Scientist: This site on a bacterial thioesterase offers the edge of a strand, with backbone groups available for hydrogen bonding, amid a mix of polar and hydrophobic side chains. A binder has to replace the water there with contacts of its own.

The target sequence is: MARPDPALLDPARYPFGNAVTTRFADLDPNGHINNVAMAAVFEDARLRFITAVGMPKNADGARFMVANVTIDYLAQAYYPAGLECRVGALPGGRSSWSLRQLILQDGRPVATAHVTIVFTDGKRPQPIDPALRERLDAWLIR

The starting 78-residue minibinder is: SDEEIIRVVLTEEELRAALARVRRAGFPRAAERVRRLHPRAGGEEITVRFPAGDPAFPALEAALYSLGIPFTVTDNYS

The two are predicted to dock like this:
Amino acid sequence: MARPDPALLDPARYPFGNAVTTRFADLDPNGHINNVAMAAVFEDARLRFITAVGMPKNADGARFMVANVTIDYLAQAYYPAGLECRVGALPGGRSSWSLRQLILQDGRPVATAHVTIVFTDGKRPQPIDPALRERLDAWLIR
Amino acid sequence: SDEEIIRVVLTEEELRAALARVRRAGFPRAAERVRRLHPRAGGEEITVRFPAGDPAFPALEAALYSLGIPFTVTDNYS
């Protein structure tokens, strides 16, 4: 497995984040947070981020749609310590943009993800307008 | 867009352990397919592909994760 870029494992580079409480119900039989729960933590964190970016007015059915999710499971996570979730945008294309996510526990990276998102009218990809691009630029990973 | 992909670096022993868990989870044919496609797992990255919805995929994912083996999952949507 190719290692993720070490620079992207530094939480300080991410402009957005939230804390997540781990739950007993999410433990596998070995006492670790199961991988399904970890994927759900990623999903929740990116939805919070997308909400913070803000969707354009939905007068024409415009929306962001996830096209690709790649998750690197780096280490196991444990209960009851909390998780730190980080999200940031990457430079995008005409109708698409990407984000990276990082999950840490007690300062240790446990998983990271890359997500590709397409701006669409429900039928076809649509260009990201300048106002939306400016909002995305405010959330770039530094 | 209709498949799920696992990429992972495994020793022979780790592959054997992961596939044993997949068999115990009820997917012996999927475990055999993976073994035949990757007869030597001597520390090099392997790629395993599953059609979307194949229950053997989450079984392999859970096996790798529970064994503490780092791995990558890619989901494509259309």

How do they meet?

Colleague: The structures and the direction of every binding change come from computation, with no measurement to confirm them. The binder's third strand pairs with target residues A67 to Y73, while its third helix lies against target N35 and the nearby loops. Each round starts from the best design so far.

Scientist: What does E61S do in that helix?

Colleague: Computed binding goes up sharply, and S61 is carried forward. Glutamate both hydrogen-bonds to target N35 and rests against it; serine keeps just the hydrogen bond. It may supply that bond without the cost of confining a long, charged side chain.

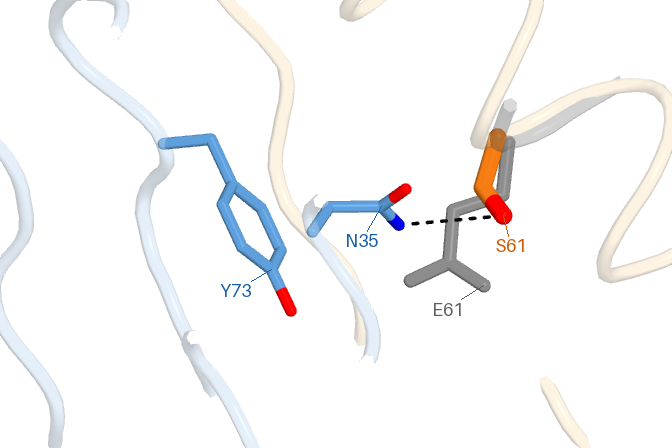
E61S near target N35 and Y73, with the old side chain gray, the new one orange and target residues blue. Here and below, any dashes link polar atoms that lie close in one sampled model; the text follows the consensus of the predictions, so the two can differ.

Scientist: And Y65M/V73S, in the helix and pairing strand?

Colleague: That scores below the best design so far. Methionine keeps most of tyrosine's contacts but packs no longer against target Q76. Serine preserves the strand pairing but loses valine's contact with target Y73, and binder S61 loses its hydrogen bond. Either mutation could be responsible.

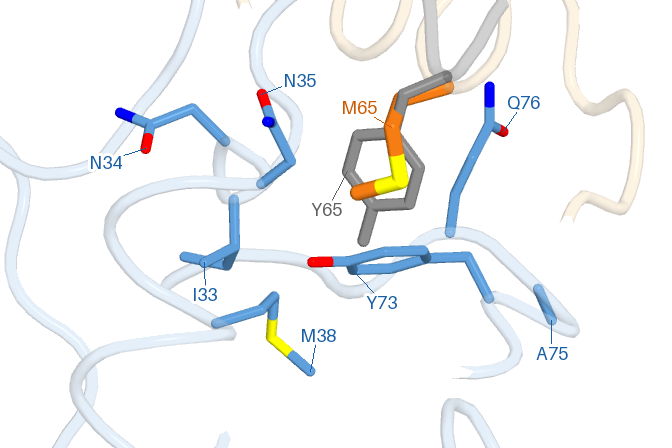
Y65M among target N34, N35, Y73 and Q76.

Scientist: What about Y65N alone?

Colleague: Predicted binding is far weaker. The tyrosine lies against target N34, N35, Y73 and Q76, and this version of the binder may depend on that coverage. The variant cannot be placed reliably, so its contacts are unknown.

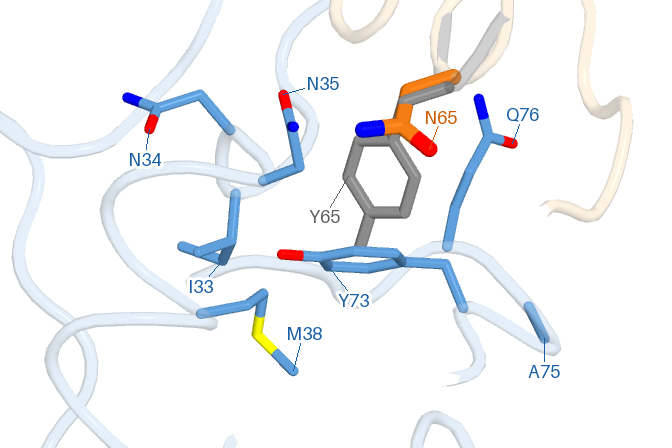
Y65N laid onto the earlier design's pose, near target N34, N35, Y73 and Q76.

Scientist: How does F71Y/V73N fare on the strand?

Colleague: It is expected to hurt greatly, and no dependable pose emerges. Both original side chains touch the ring of target Y73. Adding polar groups there may be costly, though the two effects cannot be separated.

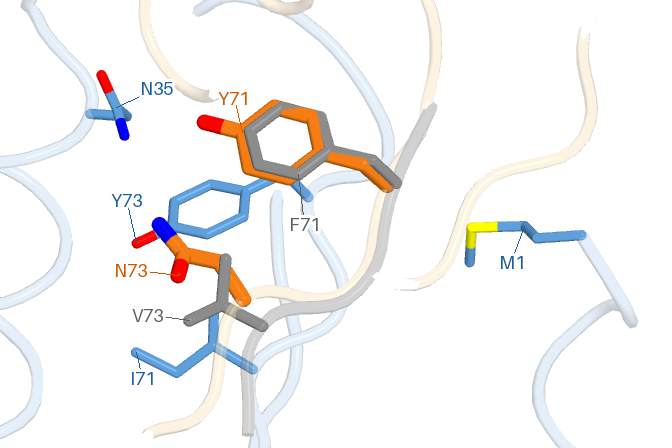
F71Y/V73N laid onto the earlier design's pose, near target M1, N35, I71 and Y73.

Scientist: And F71K/Y77F, at opposite ends of that strand?

Colleague: Computed binding drops steeply. Both positions keep their backbone bonds and packing partners, while binder Y65 shifts from target Y73 to I33. Those contacts hardly explain so large a loss; a charged lysine in place of a hydrophobic ring is one possible cause.

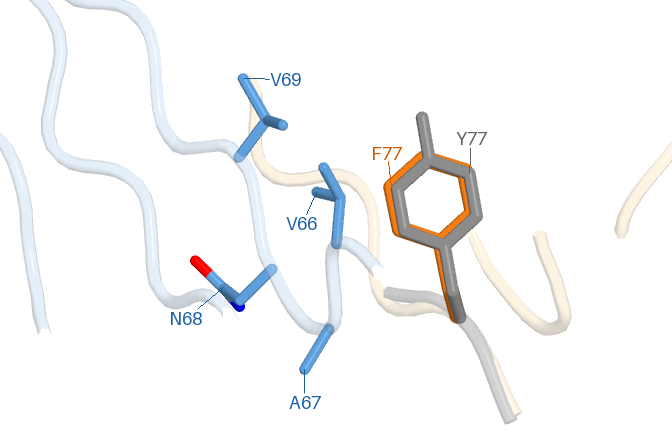
Y77F beside target V66, A67, N68 and V69.

Scientist: What happens with R21Y/N76D?

Colleague: It is far inferior by the score. In the binder's first helix, position 21 loses only a glancing contact with target N30. On the strand, asparagine's hydrogen bond to target N68 gives way to faint contacts. Aspartate's side chain cannot donate a hydrogen bond, which may matter.

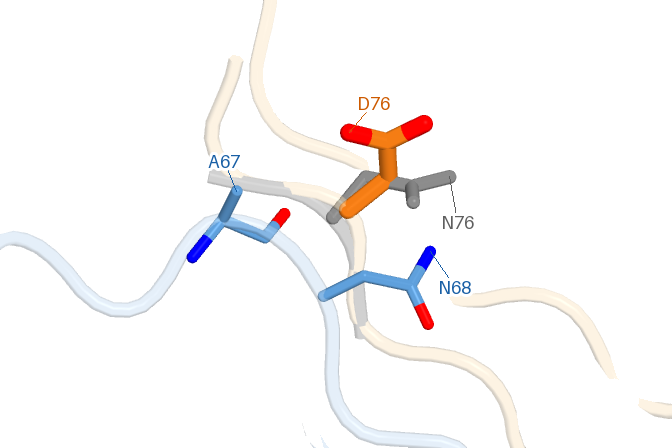
N76D beside target A67 and N68.

Scientist: How about Y65F/V73I?

Colleague: Predicted binding is weaker. Both new side chains still touch target Y73, but binder S61 and S66 lose their hydrogen bonds, and binder P70 leaves target M1. Removing a hydroxyl while enlarging the strand residue perhaps shifts the fit.

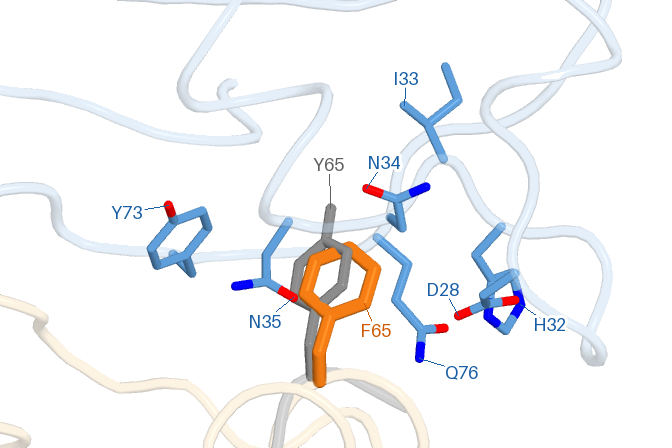
Y65F among target I33, N34, N35, Y73 and Q76.

Scientist: What does E45R/S61T give?

Colleague: It scores far below the best design so far. Binder loop position 45 only grazes the target's N-terminus with either charge. Threonine keeps the hydrogen bond to target N35 and adds packing there, as does binder F71, so the contacts leave this loss unexplained.

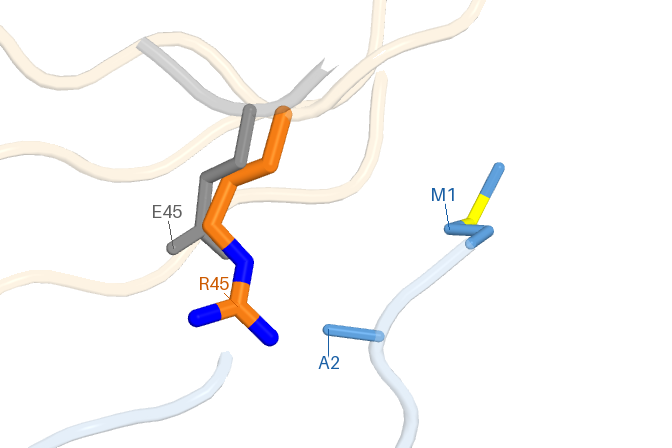
E45R near target M1 and A2.

Scientist: And Y77D by itself?

Colleague: Computed binding goes down a long way. The backbone bond to target A67 survives, but the ring's packing against target V66 and A67 disappears. A short, charged side chain appears poorly suited to that hydrophobic patch, even with the strands still paired.

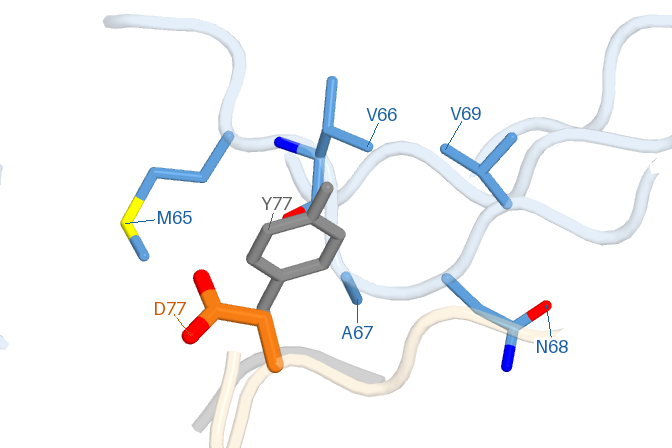
Y77D beside target V66, A67 and their neighbors.

Scientist: What about F71L/Y77E?

Colleague: Predicted binding is much weaker, with no trustworthy placement for the variant. The pair removes the rings that meet target Y73 at one end and V66 and A67 at the other. By analogy with Y77D, glutamate is a suspect, but this round does not isolate it.

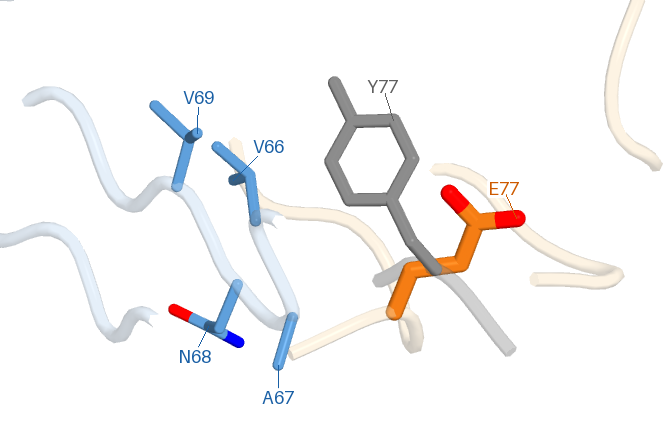
Y77E laid onto the earlier design's pose, beside target V66, A67, N68 and V69.

Scientist: Back in the third helix, what does S66L do?

Colleague: It is expected to hurt badly. Serine's backbone bond to target Q76 is replaced by one to N30, and leucine leans on target D28 and N30. Binder V9 also loses its contact with target M1. Covering a polar loop with a hydrophobic group may poorly repay those losses.

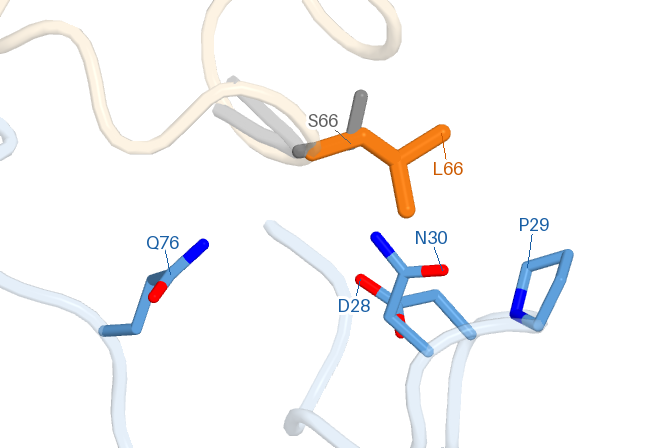
S66L near target D28, P29, N30 and Q76.

Scientist: And A62S/D75Y?

Colleague: This scores above the best design so far, and both mutations are kept. In the helix, alanine only brushes target N35, whereas serine hydrogen-bonds to it. On the strand, tyrosine retains the backbone bond to target V69 and adds packing on that hydrophobic residue. Either gain, or both, could account for the improvement.

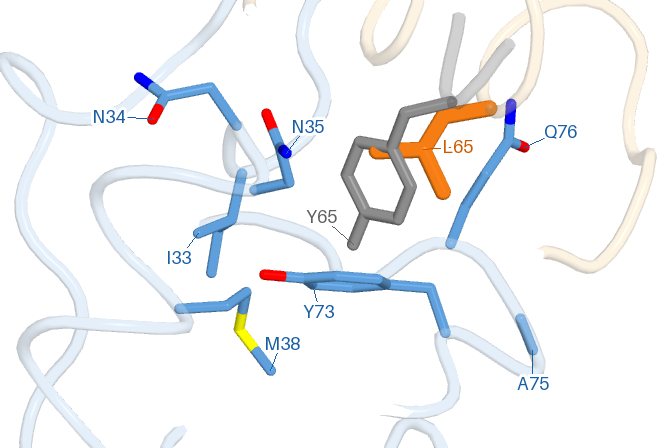
Y65L among target N34, N35, Y73 and Q76.

Scientist: That skips a round. Before A62S/D75Y, while E61S is still the only mutation kept, what does Y65L/Y77L do?

Colleague: It is far inferior by the score. Both leucines keep their backbone bonds, but packing shrinks to target N35 at binder position 65 and to target V66 at position 77. Leucine is hydrophobic, yet it may cover too little surface at one site or both.

Scientist: So where does the following round, A62S/D75Y, leave the design?

Colleague: Its predicted binding is stronger, so the best design so far carries E61S/A62S/D75Y.

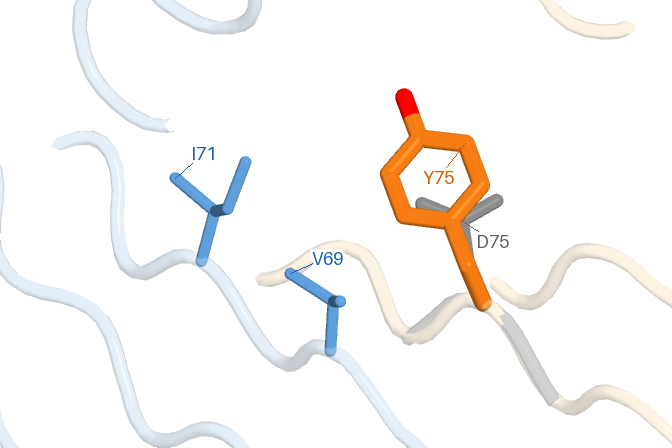
D75Y beside target V69 and I71.

Scientist: From there, how does S62Q/T74Y fare?

Colleague: Computed binding goes down. Glutamine loses serine's hydrogen bond to target N35, and tyrosine trades threonine's bond to target T70 for packing on N68. Binder N76 also loses its bond to that residue. New packing elsewhere apparently fails to compensate.

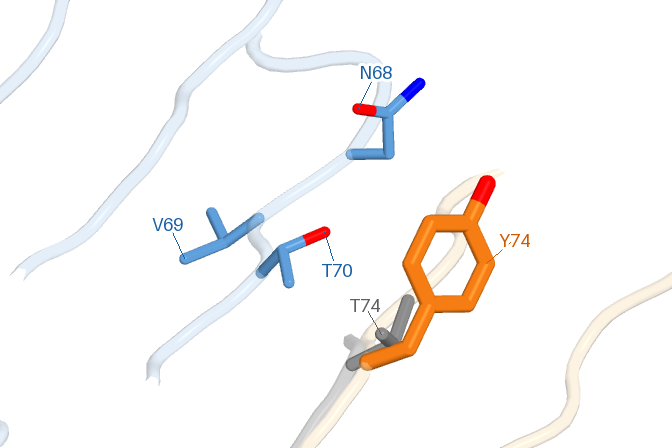
T74Y beside target N68, V69 and T70.

Scientist: What about V9W/F71L?

Colleague: It scores about level, and neither mutation is kept. Binder loop position 9 only skims target M1 either way. Leucine preserves both the backbone bond and the packing with target Y73, suggesting that binder position 71 need not be aromatic.

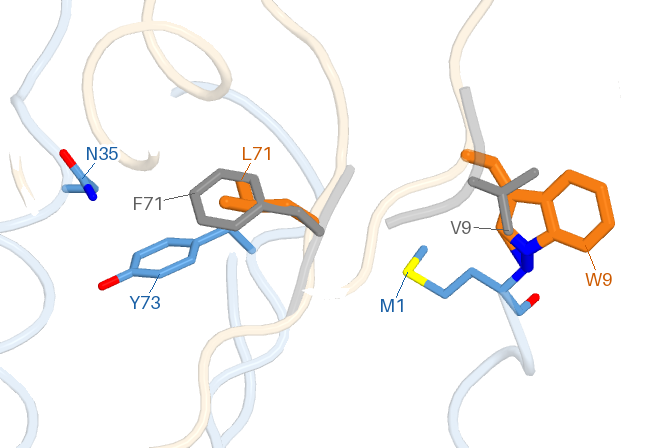
V9W/F71L near target M1, N35 and Y73.

Scientist: And E4R/Y65N?

Colleague: Predicted binding is stronger, and both are carried forward. Position 4, in the binder's first strand, has no stable target contact before or after. Asparagine gives up much of tyrosine's packing but hydrogen-bonds to the backbone of target I33. Binder F71 gains contact with target N35, while binder S62 loses its bond there. Since Y65N alone scores far lower in the earlier design, the difference may come from E4R or the intervening A62S/D75Y.

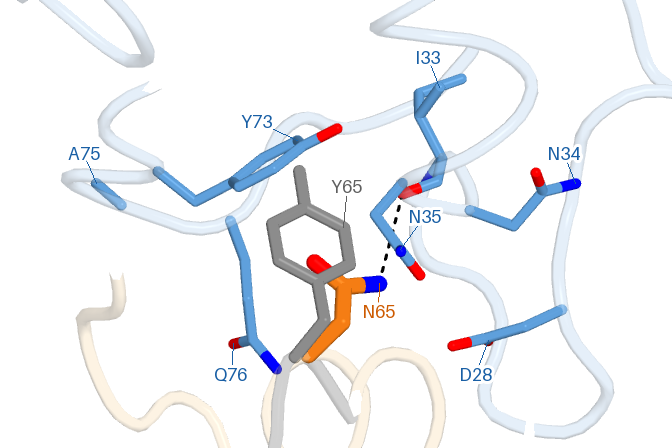
Y65N among target I33, N34, N35, Y73 and Q76.

Scientist: What does S66L do in this background?

Colleague: Computed binding is essentially unchanged, so serine stays. Leucine lies against target D28, P29 and N30 and makes a backbone bond to N30, this time retaining the one to Q76. That retention might explain why it is now tolerated.

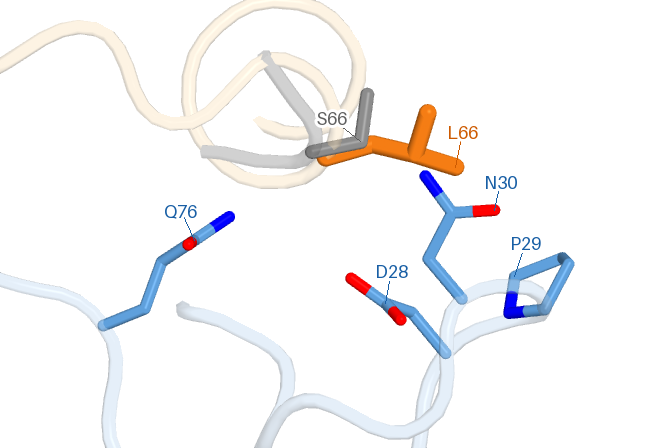
S66L beside target D28, P29, N30 and Q76.

Scientist: Which design comes out best overall?

Colleague: The one carrying E4R/E61S/A62S/Y65N/D75Y, which scores far above the start and has a confidently predicted interface.

Its sequence is: SDERIIRVVLTEEELRAALARVRRAGFPRAAERVRRLHPRAGGEEITVRFPAGDPAFPALSSALNSLGIPFTVTYNYS

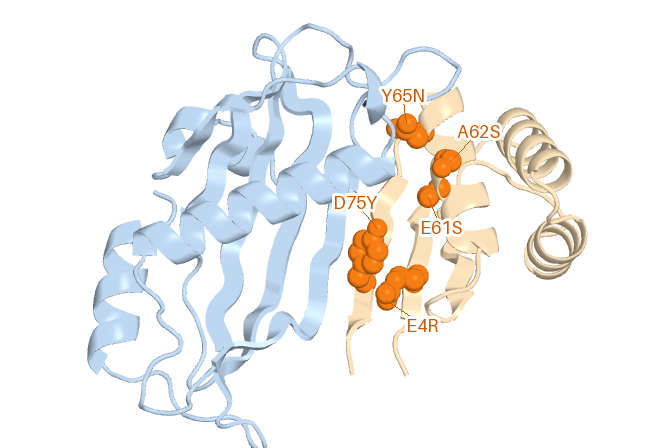
The whole final complex, with the target pale blue, the binder pale orange and side chains that differ from the start as orange spheres.

Scientist: What does this target want from a binder, then?

Colleague: The predictions favor a strand whose positions 71, 73, 75 and 77 pair with the backbone of target Y73, I71, V69 and A67. Their side chains supply hydrophobic cover: binder F71 and V73 on target Y73, binder Y75 on target V69, and binder Y77 on target V66 and A67. Between them, binder T72, T74 and N76 hydrogen-bond to target D72, T70 and N68.

In the helix, they favor a small polar serine at 61 facing target N35, and backbone bonds from 65 and 66 to target Q76. Asparagine at 65 and leucine at 66 depend on the surrounding sequence. They disfavor an acid at binder position 77 and, less certainly because the mutations come in pairs, more polar residues at 71 and 73 or replacements that break the hydrogen bonds at 74 and 76.